Interviewer: A single tryptophan, in the company of methionines and prolines, marks this largely helical site on a HigA family addiction module antidote protein from Sutterella. The binder is a nanobody.

The target sequence is: MARMFNPPHPGRMVAETLEYLGISAREFARHIGVAPSTVTRIIKEKSPITPEMAVRISAAISGPSPEAWLAMQADYDAWQAEHSIDISHITRISEPKKNHLQVAFPV

The starting nanobody is: EVQLVESGGGLVQAGGSLRLSCAASGFNLMFYLVGWYRQAPGKQRVVVASINFLDITYYPDSVKGRFTISRDNAKNTVYLQMNSLKPEDTAVYYCAKGDGPGSPDFVHWGQGTQVTVSS

Structure prediction before any mutation:
Amino acid sequence: MARMFNPPHPGRMVAETLEYLGISAREFARHIGVAPSTVTRIIKEKSPITPEMAVRISAAISGPSPEAWLAMQADYDAWQAEHSIDISHITRISEPKKNHLQVAFPV
Amino acid sequence: EVQLVESGGGLVQAGGSLRLSCAASGFNLMFYLVGWYRQAPGKQRVVVASINFLDITYYPDSVKGRFTISRDNAKNTVYLQMNSLKPEDTAVYYCAKGDGPGSPDFVHWGQGTQVTVSS
């Protein structure tokens, strides 16, 4: 998979999906069996989509699998981390200078 | 960087078939409204197919029954199968990405691929 550029939080996709379907966050929460605050926190980008929520959302909304929702969350998290964490002082760990695996494996 | 790259255009005789591909990068295709548009010389760019995140498709009457949009989410690619081609289908074909799952506000476009249908 090609590296994602500045991916949106998956909560935005949930919000736009509910708008397209004409369903309120409260009605959606009732439909998938969670508190309304669980849905609104995701929509407001205050909470990630968890594996449980990915399963619930996928069961209700045809199209993206639970894995697809989780991948979108991971792409968002990785972009945020890469653009906020200073790694300029972290160096690549070198290979060992010697390898004691010089002998052929016994039969 | 968001990119859309069309391919598969060419010259085909009337009654023939072509399959266009649009390879997407920088975003997950499955979460957006995606469409195919065409522009004949001197005319406006018009929709010929779209597919949303629920796999709901749209076709104008001019191509309905002849054109089929589909996608392969594993390849992040959308296709346009064009059958029973007519000279009137001659145009540059563009792939487009909407702003969201069902939003018709197309915000990214490919460079286009030429389709020419000879009589």

What kind of evidence do we have?

Designer: Every structure and binding outcome here is computed, and none comes from measurement. Residues are numbered sequentially along each chain, without an antibody scheme. Mutations are always in the nanobody, and each variant is compared with the parent sequence, the best design so far.

Interviewer: Take aspartate in place of Phe31, serine in place of Phe53 and isoleucine in place of Leu54. In CDR1, Phe31 lies against the target's Met13, Pro64, Ala68, Trp69 and Met72. In CDR2, Phe53 meets target Thr17 and Tyr20, and Leu54 meets Tyr20 and Ser62. Is this variant predicted to bind worse?

Designer: Yes, worse, and it has no reliable placement. Trading two aromatic rings for small polar groups probably sacrifices hydrophobic contact, though no single mutation can be blamed.

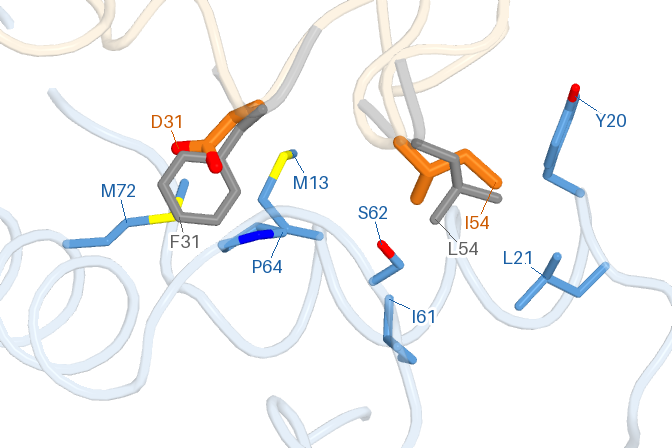
Isoleucine in place of Leu54 and aspartate in place of Phe31 are overlaid on the parent pose, with old side chains gray, new ones orange and target residues, including Met13, Tyr20 and Met72, blue. Each close-up shows one of several predicted models, with close polar atoms joined by dashes; a bond that most other predictions lack is treated as absent in the text.

Interviewer: Asn28 in CDR1 grazes target Met1, Met4 and Asp75. With isoleucine in place of Asn28, does the variant retain less predicted affinity than the parent sequence?

Designer: Yes, it retains less, and its position is uncertain. This peripheral spot may suit a polar residue, but such faint contacts explain little.

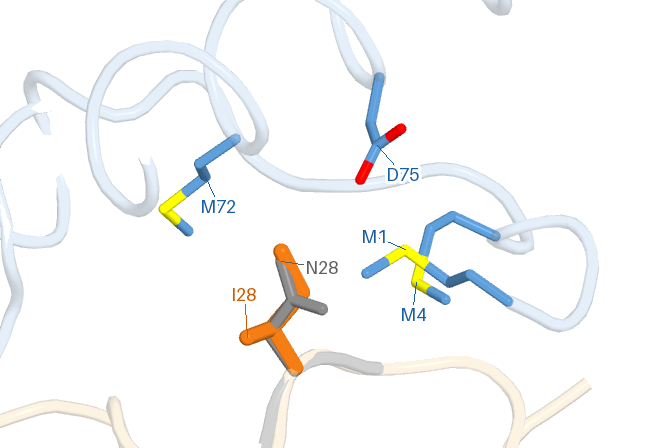
Isoleucine in place of Asn28 is overlaid on the parent pose near target Met1, Met4 and Asp75.

Interviewer: Tyr32 in CDR1 brushes target Pro8, and Asp99 in CDR3 forms a salt bridge with target Arg12. Which direction does predicted binding move with glutamine in place of Tyr32 and leucine in place of Asp99?

Designer: Downward, with no convincing arrangement on the target. Leucine cannot pair with arginine's charge, which may matter, as may the missing tyrosine ring.

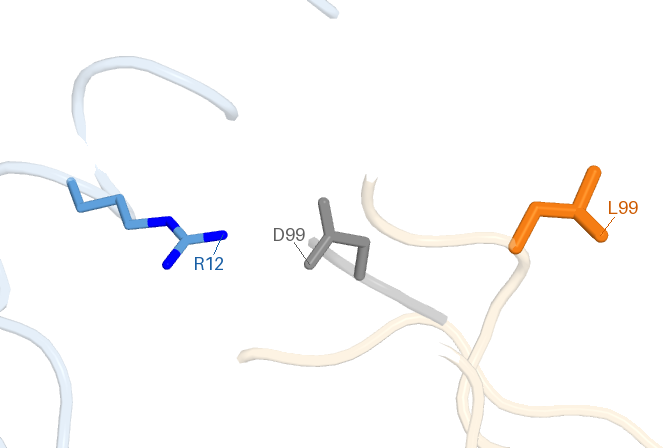
Leucine in place of Asp99 is overlaid on the parent pose beside target Arg12.

Interviewer: Consider isoleucine in place of Phe31, valine in place of Tyr32 and glutamate in place of Pro101. The rings face the target's Trp69 patch and Pro8 respectively, while Pro101 in CDR3 rests on target Met13 and Glu16. Is this variant expected to bind worse?

Designer: Yes, worse, and its contacts are unclear. The glutamate might repel Glu16, and the smaller branched residues might cover less surface than the rings.

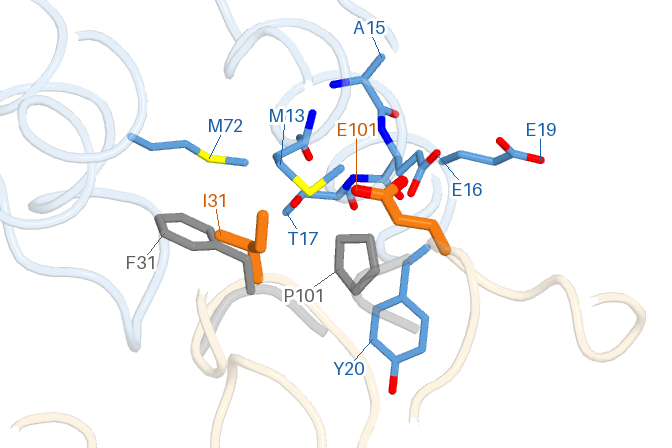
Isoleucine in place of Phe31 and glutamate in place of Pro101 are overlaid on the parent pose near target Met13, Glu16 and Met72.

Interviewer: What about only methionine in place of Phe31, facing that same patch? Does it retain less computed affinity?

Designer: Yes, less, with no dependable pose. Methionine is hydrophobic too, so the patch seems to favor a flat, rigid ring.

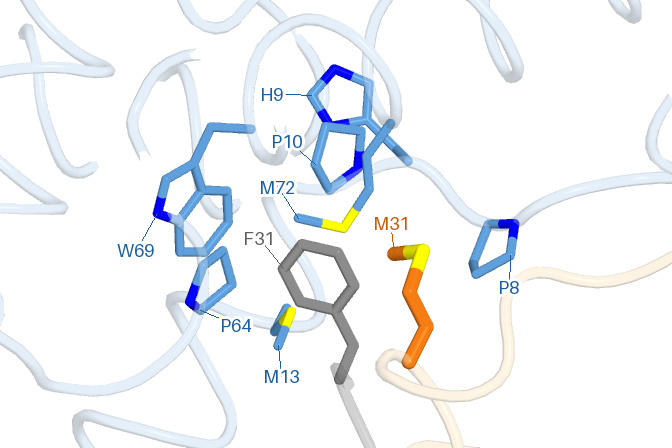
Methionine in place of Phe31 appears with target Met13, Pro64, Trp69 and Met72.

Interviewer: Now take phenylalanine in place of Tyr32, leucine in place of Asp99 and alanine in place of Pro101. Between them, the old residues touch target Pro8, Arg12, Met13 and Glu16. Which way does modelled binding move?

Designer: Downward, so the starting design remains the parent sequence. No clear binding mode emerges. Losing the salt bridge or proline's stiffening of the loop could contribute, but neither is isolated.

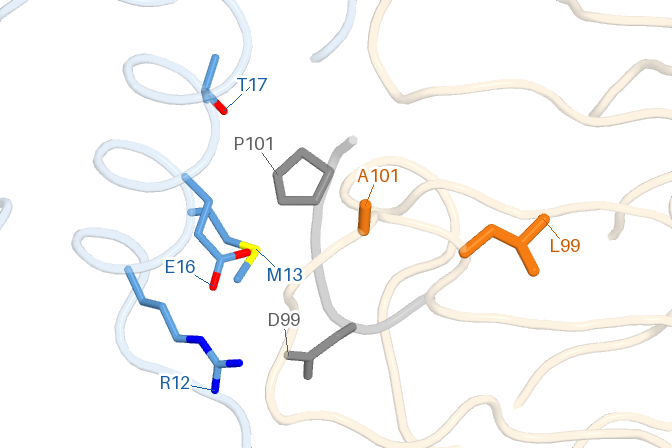
Alanine in place of Pro101 and leucine in place of Asp99 are overlaid on the parent pose near target Arg12, Met13 and Glu16.

Interviewer: Next come tyrosine in place of Phe31, on the Trp69 patch, and leucine in place of Gly102, a CDR3 residue without a consistent partner. Is this variant predicted to bind worse?

Designer: No, better, and both mutations carry forward. Tyr31 lies against target Met13 and Met72 and hydrogen-bonds to Asp75, while Leu102 covers target Tyr20. The nanobody's Phe53 leaves target Thr17 and gains Met13, Pro64 and Trp69. Its Met30 loses Pro64, and its Asn52 loses a hydrogen bond to Tyr20. The new hydrophobic contacts and polar anchor plausibly outweigh those losses.

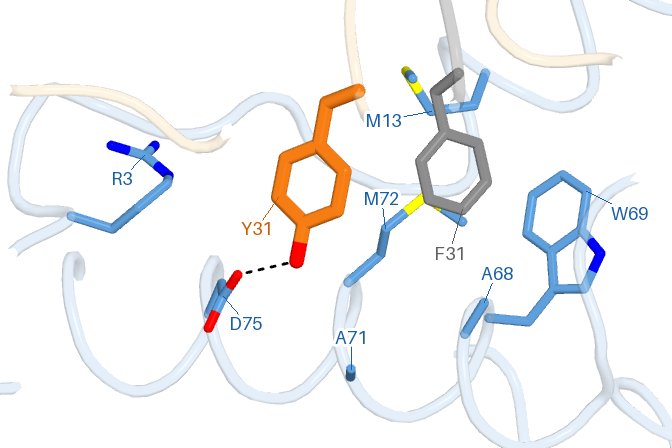
Tyrosine in place of Phe31 appears with target Met13, Trp69, Met72 and Asp75.

Interviewer: With glycine back in place of Leu102, which leans on target Tyr20, does the variant retain less predicted affinity than the new parent sequence?

Designer: Yes, far less, and the pose becomes doubtful. Tyr31 alone does not sustain the gain, probably because glycine has no side chain to cover the target's ring.

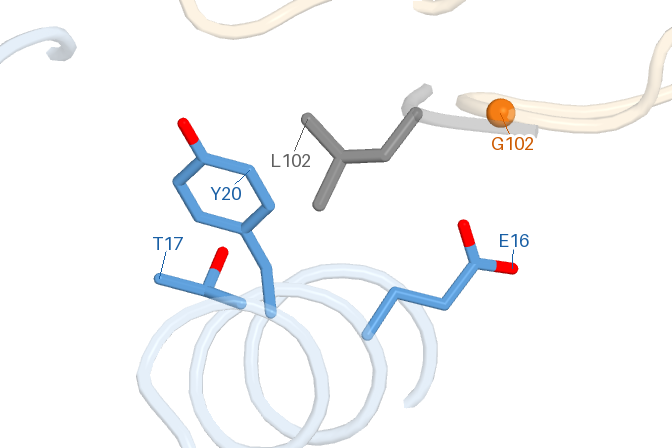
Glycine in place of Leu102 appears with target Glu16, Thr17 and Tyr20.

Interviewer: Which direction does computed binding move with arginine in place of Leu102, at that same Tyr20 contact?

Designer: Sharply downward, without a trustworthy placement. Arginine offers length, and target Glu16 is nearby, yet the position appears to want compact, nonpolar bulk.

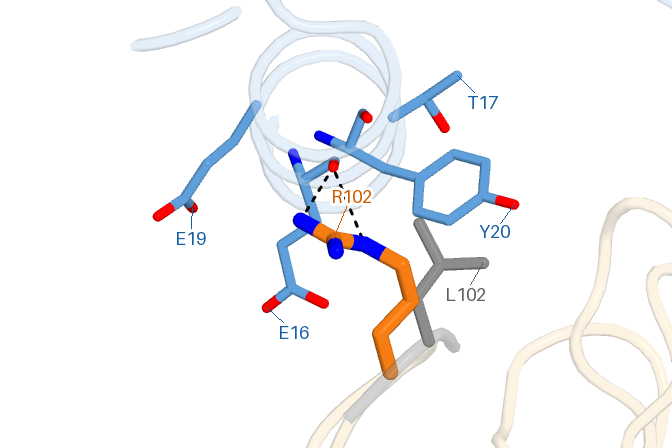
Arginine in place of Leu102 appears with target Glu16, Glu19 and Tyr20.

Interviewer: Asn52 in CDR2 now only skims target Tyr20. Is the variant with tyrosine in place of Asn52 expected to bind worse?

Designer: Yes, far worse, and its contacts cannot be assigned. A large ring may crowd the space around Tyr20.

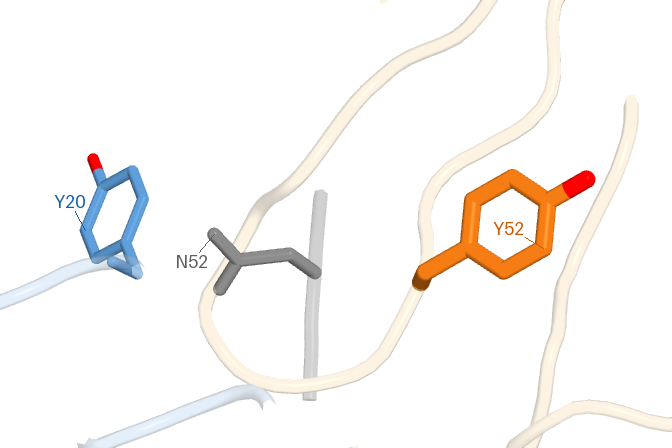
Tyrosine in place of Asn52 appears with target Tyr20.

Interviewer: Leu33 in CDR1 makes no lasting contact with the target. With alanine in place of Leu33, does the variant retain less modelled affinity?

Designer: No, it holds more, and Ala33 joins the parent sequence. Alanine has no regular partner either, but neighboring Tyr32 now rests on target Met4. The smaller side chain may help indirectly by letting the loop settle.

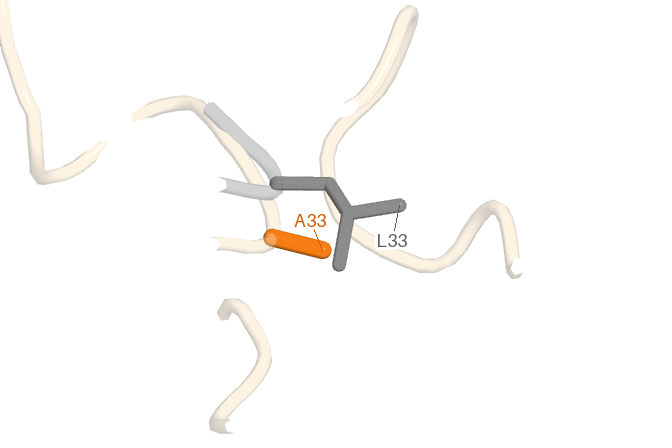
Alanine in place of Leu33 is shown with no target residue close enough to draw.

Interviewer: Phe53 now sits against target Met13, Pro64, Trp69 and Met72, and Pro101 against Met13 and Glu16. Where does predicted binding go with valine in place of Phe53 and methionine in place of Pro101?

Designer: Steeply downward, leaving the pose unresolved. Valine may be too short to span the patch, and methionine may loosen CDR3. Either could be responsible.

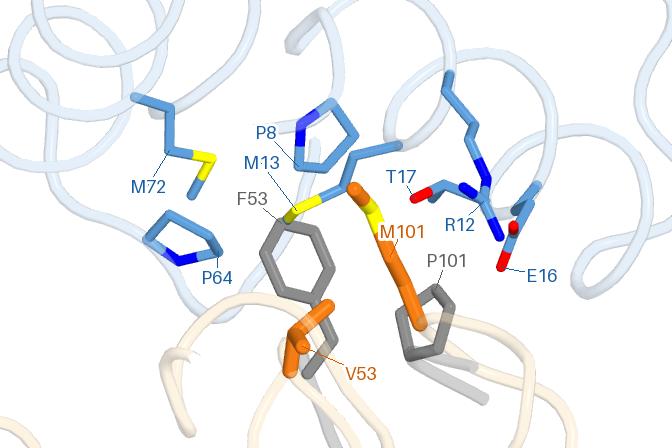
Valine in place of Phe53 and methionine in place of Pro101 appear with target Met13, Glu16, Pro64 and Met72.

Interviewer: Take isoleucine in place of Phe27, a CDR1 residue with no stable target contact, and histidine in place of Phe53, on the Trp69 patch. Is this variant predicted to bind worse?

Designer: Yes, far worse, with no credible placement. Histidine keeps a ring, but perhaps one too polar for this surface. Replacing Phe27 could also disturb CDR1.

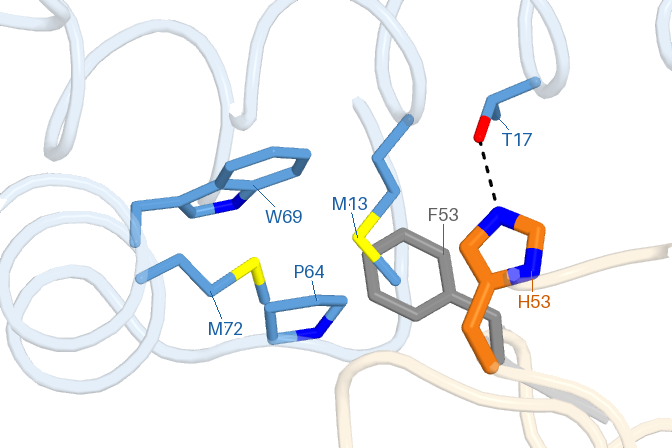
Histidine in place of Phe53 appears with target Met13, Pro64, Trp69 and Met72.

Interviewer: At those same positions, does a variant with leucine in place of Phe27 and methionine in place of Phe53 retain less computed affinity?

Designer: Yes, far less, and its orientation is uncertain. Every replacement of Phe53 accompanies a predicted loss, suggesting that its ring matters, but each comes with other mutations.

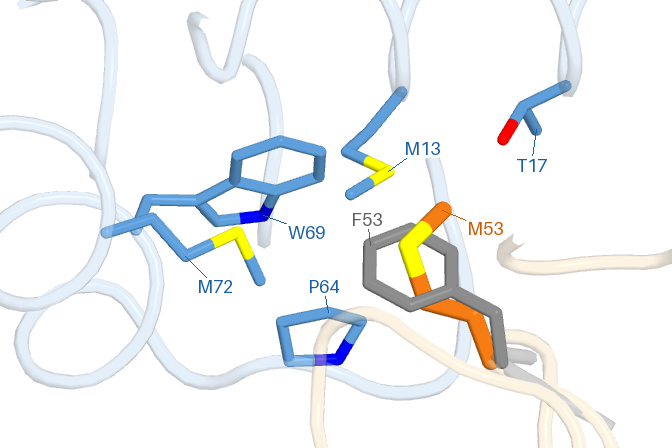
Methionine in place of Phe53 appears with target Met13, Pro64, Trp69 and Met72.

Interviewer: Ser103 in CDR3 has no regular target partner. Which direction does modelled binding move with valine in place of Ser103?

Designer: Nowhere; it stays about flat, and the parent sequence keeps serine. Valine reaches target Tyr20, but may add little where Leu102 already makes contact.

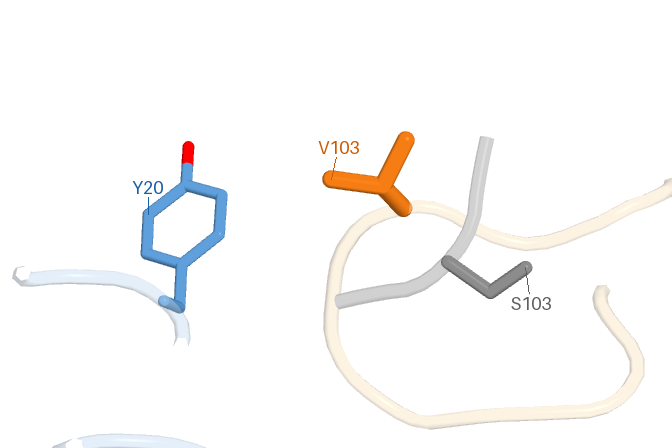
Valine in place of Ser103 appears with target Tyr20.

Interviewer: Consider isoleucine in place of Met30, asparagine in place of Tyr58 and glutamate in place of Asp105. Met30 in CDR1 lightly touches target Ala68 and Met72, while Tyr58 in CDR2 and Asp105 in CDR3 lack persistent contacts. Is this variant expected to bind worse?

Designer: No, better, and all three are kept. Ile30 settles against target Met72, while Asn58 and Glu105 still lack partners. The stiffer, branched side chain may fit more snugly, though the credit belongs to the set.

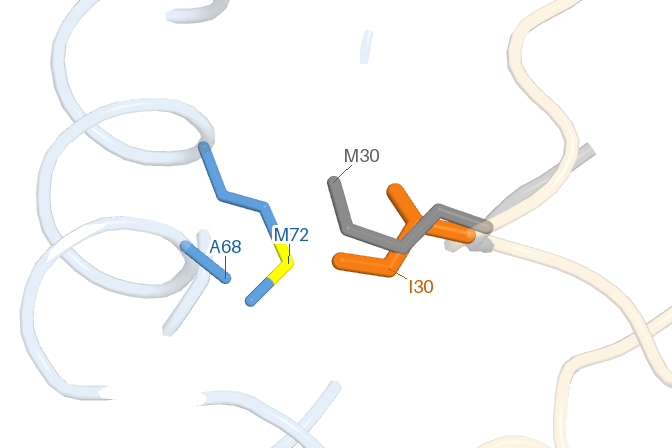
Isoleucine in place of Met30 appears with target Ala68 and Met72.

Interviewer: Which design comes out best overall?

Designer: That one, with this sequence: EVQLVESGGGLVQAGGSLRLSCAASGFNLIYYAVGWYRQAPGKQRVVVASINFLDITNYPDSVKGRFTISRDNAKNTVYLQMNSLKPEDTAVYYCAKGDGPLSPEFVHWGQGTQVTVSS

It carries Ile30, Tyr31, Ala33, Asn58, Leu102 and Glu105. Its predicted binding is far better than the starting design's, with moderate confidence in the interface.

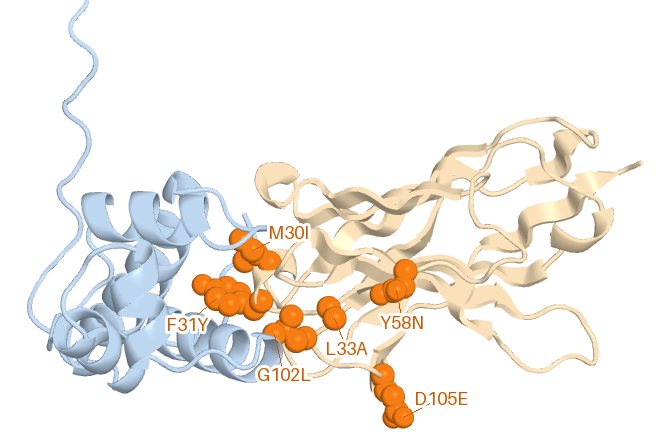
The whole final complex shows the target in pale blue and the nanobody in pale orange, with side chains that differ from the start as orange spheres.

Interviewer: So what does this target want from a binder?

Designer: The predictions favor aromatic rings at nanobody positions 31 and 53, both against target Met13 and Met72. Tyr31 also reaches target Met4 and Pro8 and hydrogen-bonds to Asp75, while Phe53 covers Pro64 and Trp69. They also favor leucines at positions 54 and 102 against target Tyr20, with Leu54 touching Thr17 and making a backbone hydrogen bond to Ser62.

Around that core, the nanobody's Ile30 meets target Met72, its Tyr32 meets Met4, its Asp55 meets Gly63, and its Pro101 meets Met13 and Glu16. Small alanine is preferred to leucine at position 33.

The predictions argue against glycine or arginine at 102, tyrosine at 52, methionine at 31 and isoleucine at 28. They also suggest keeping Tyr32, Phe53, Asp99, Pro101 and Phe27, though that evidence comes only from combined mutations.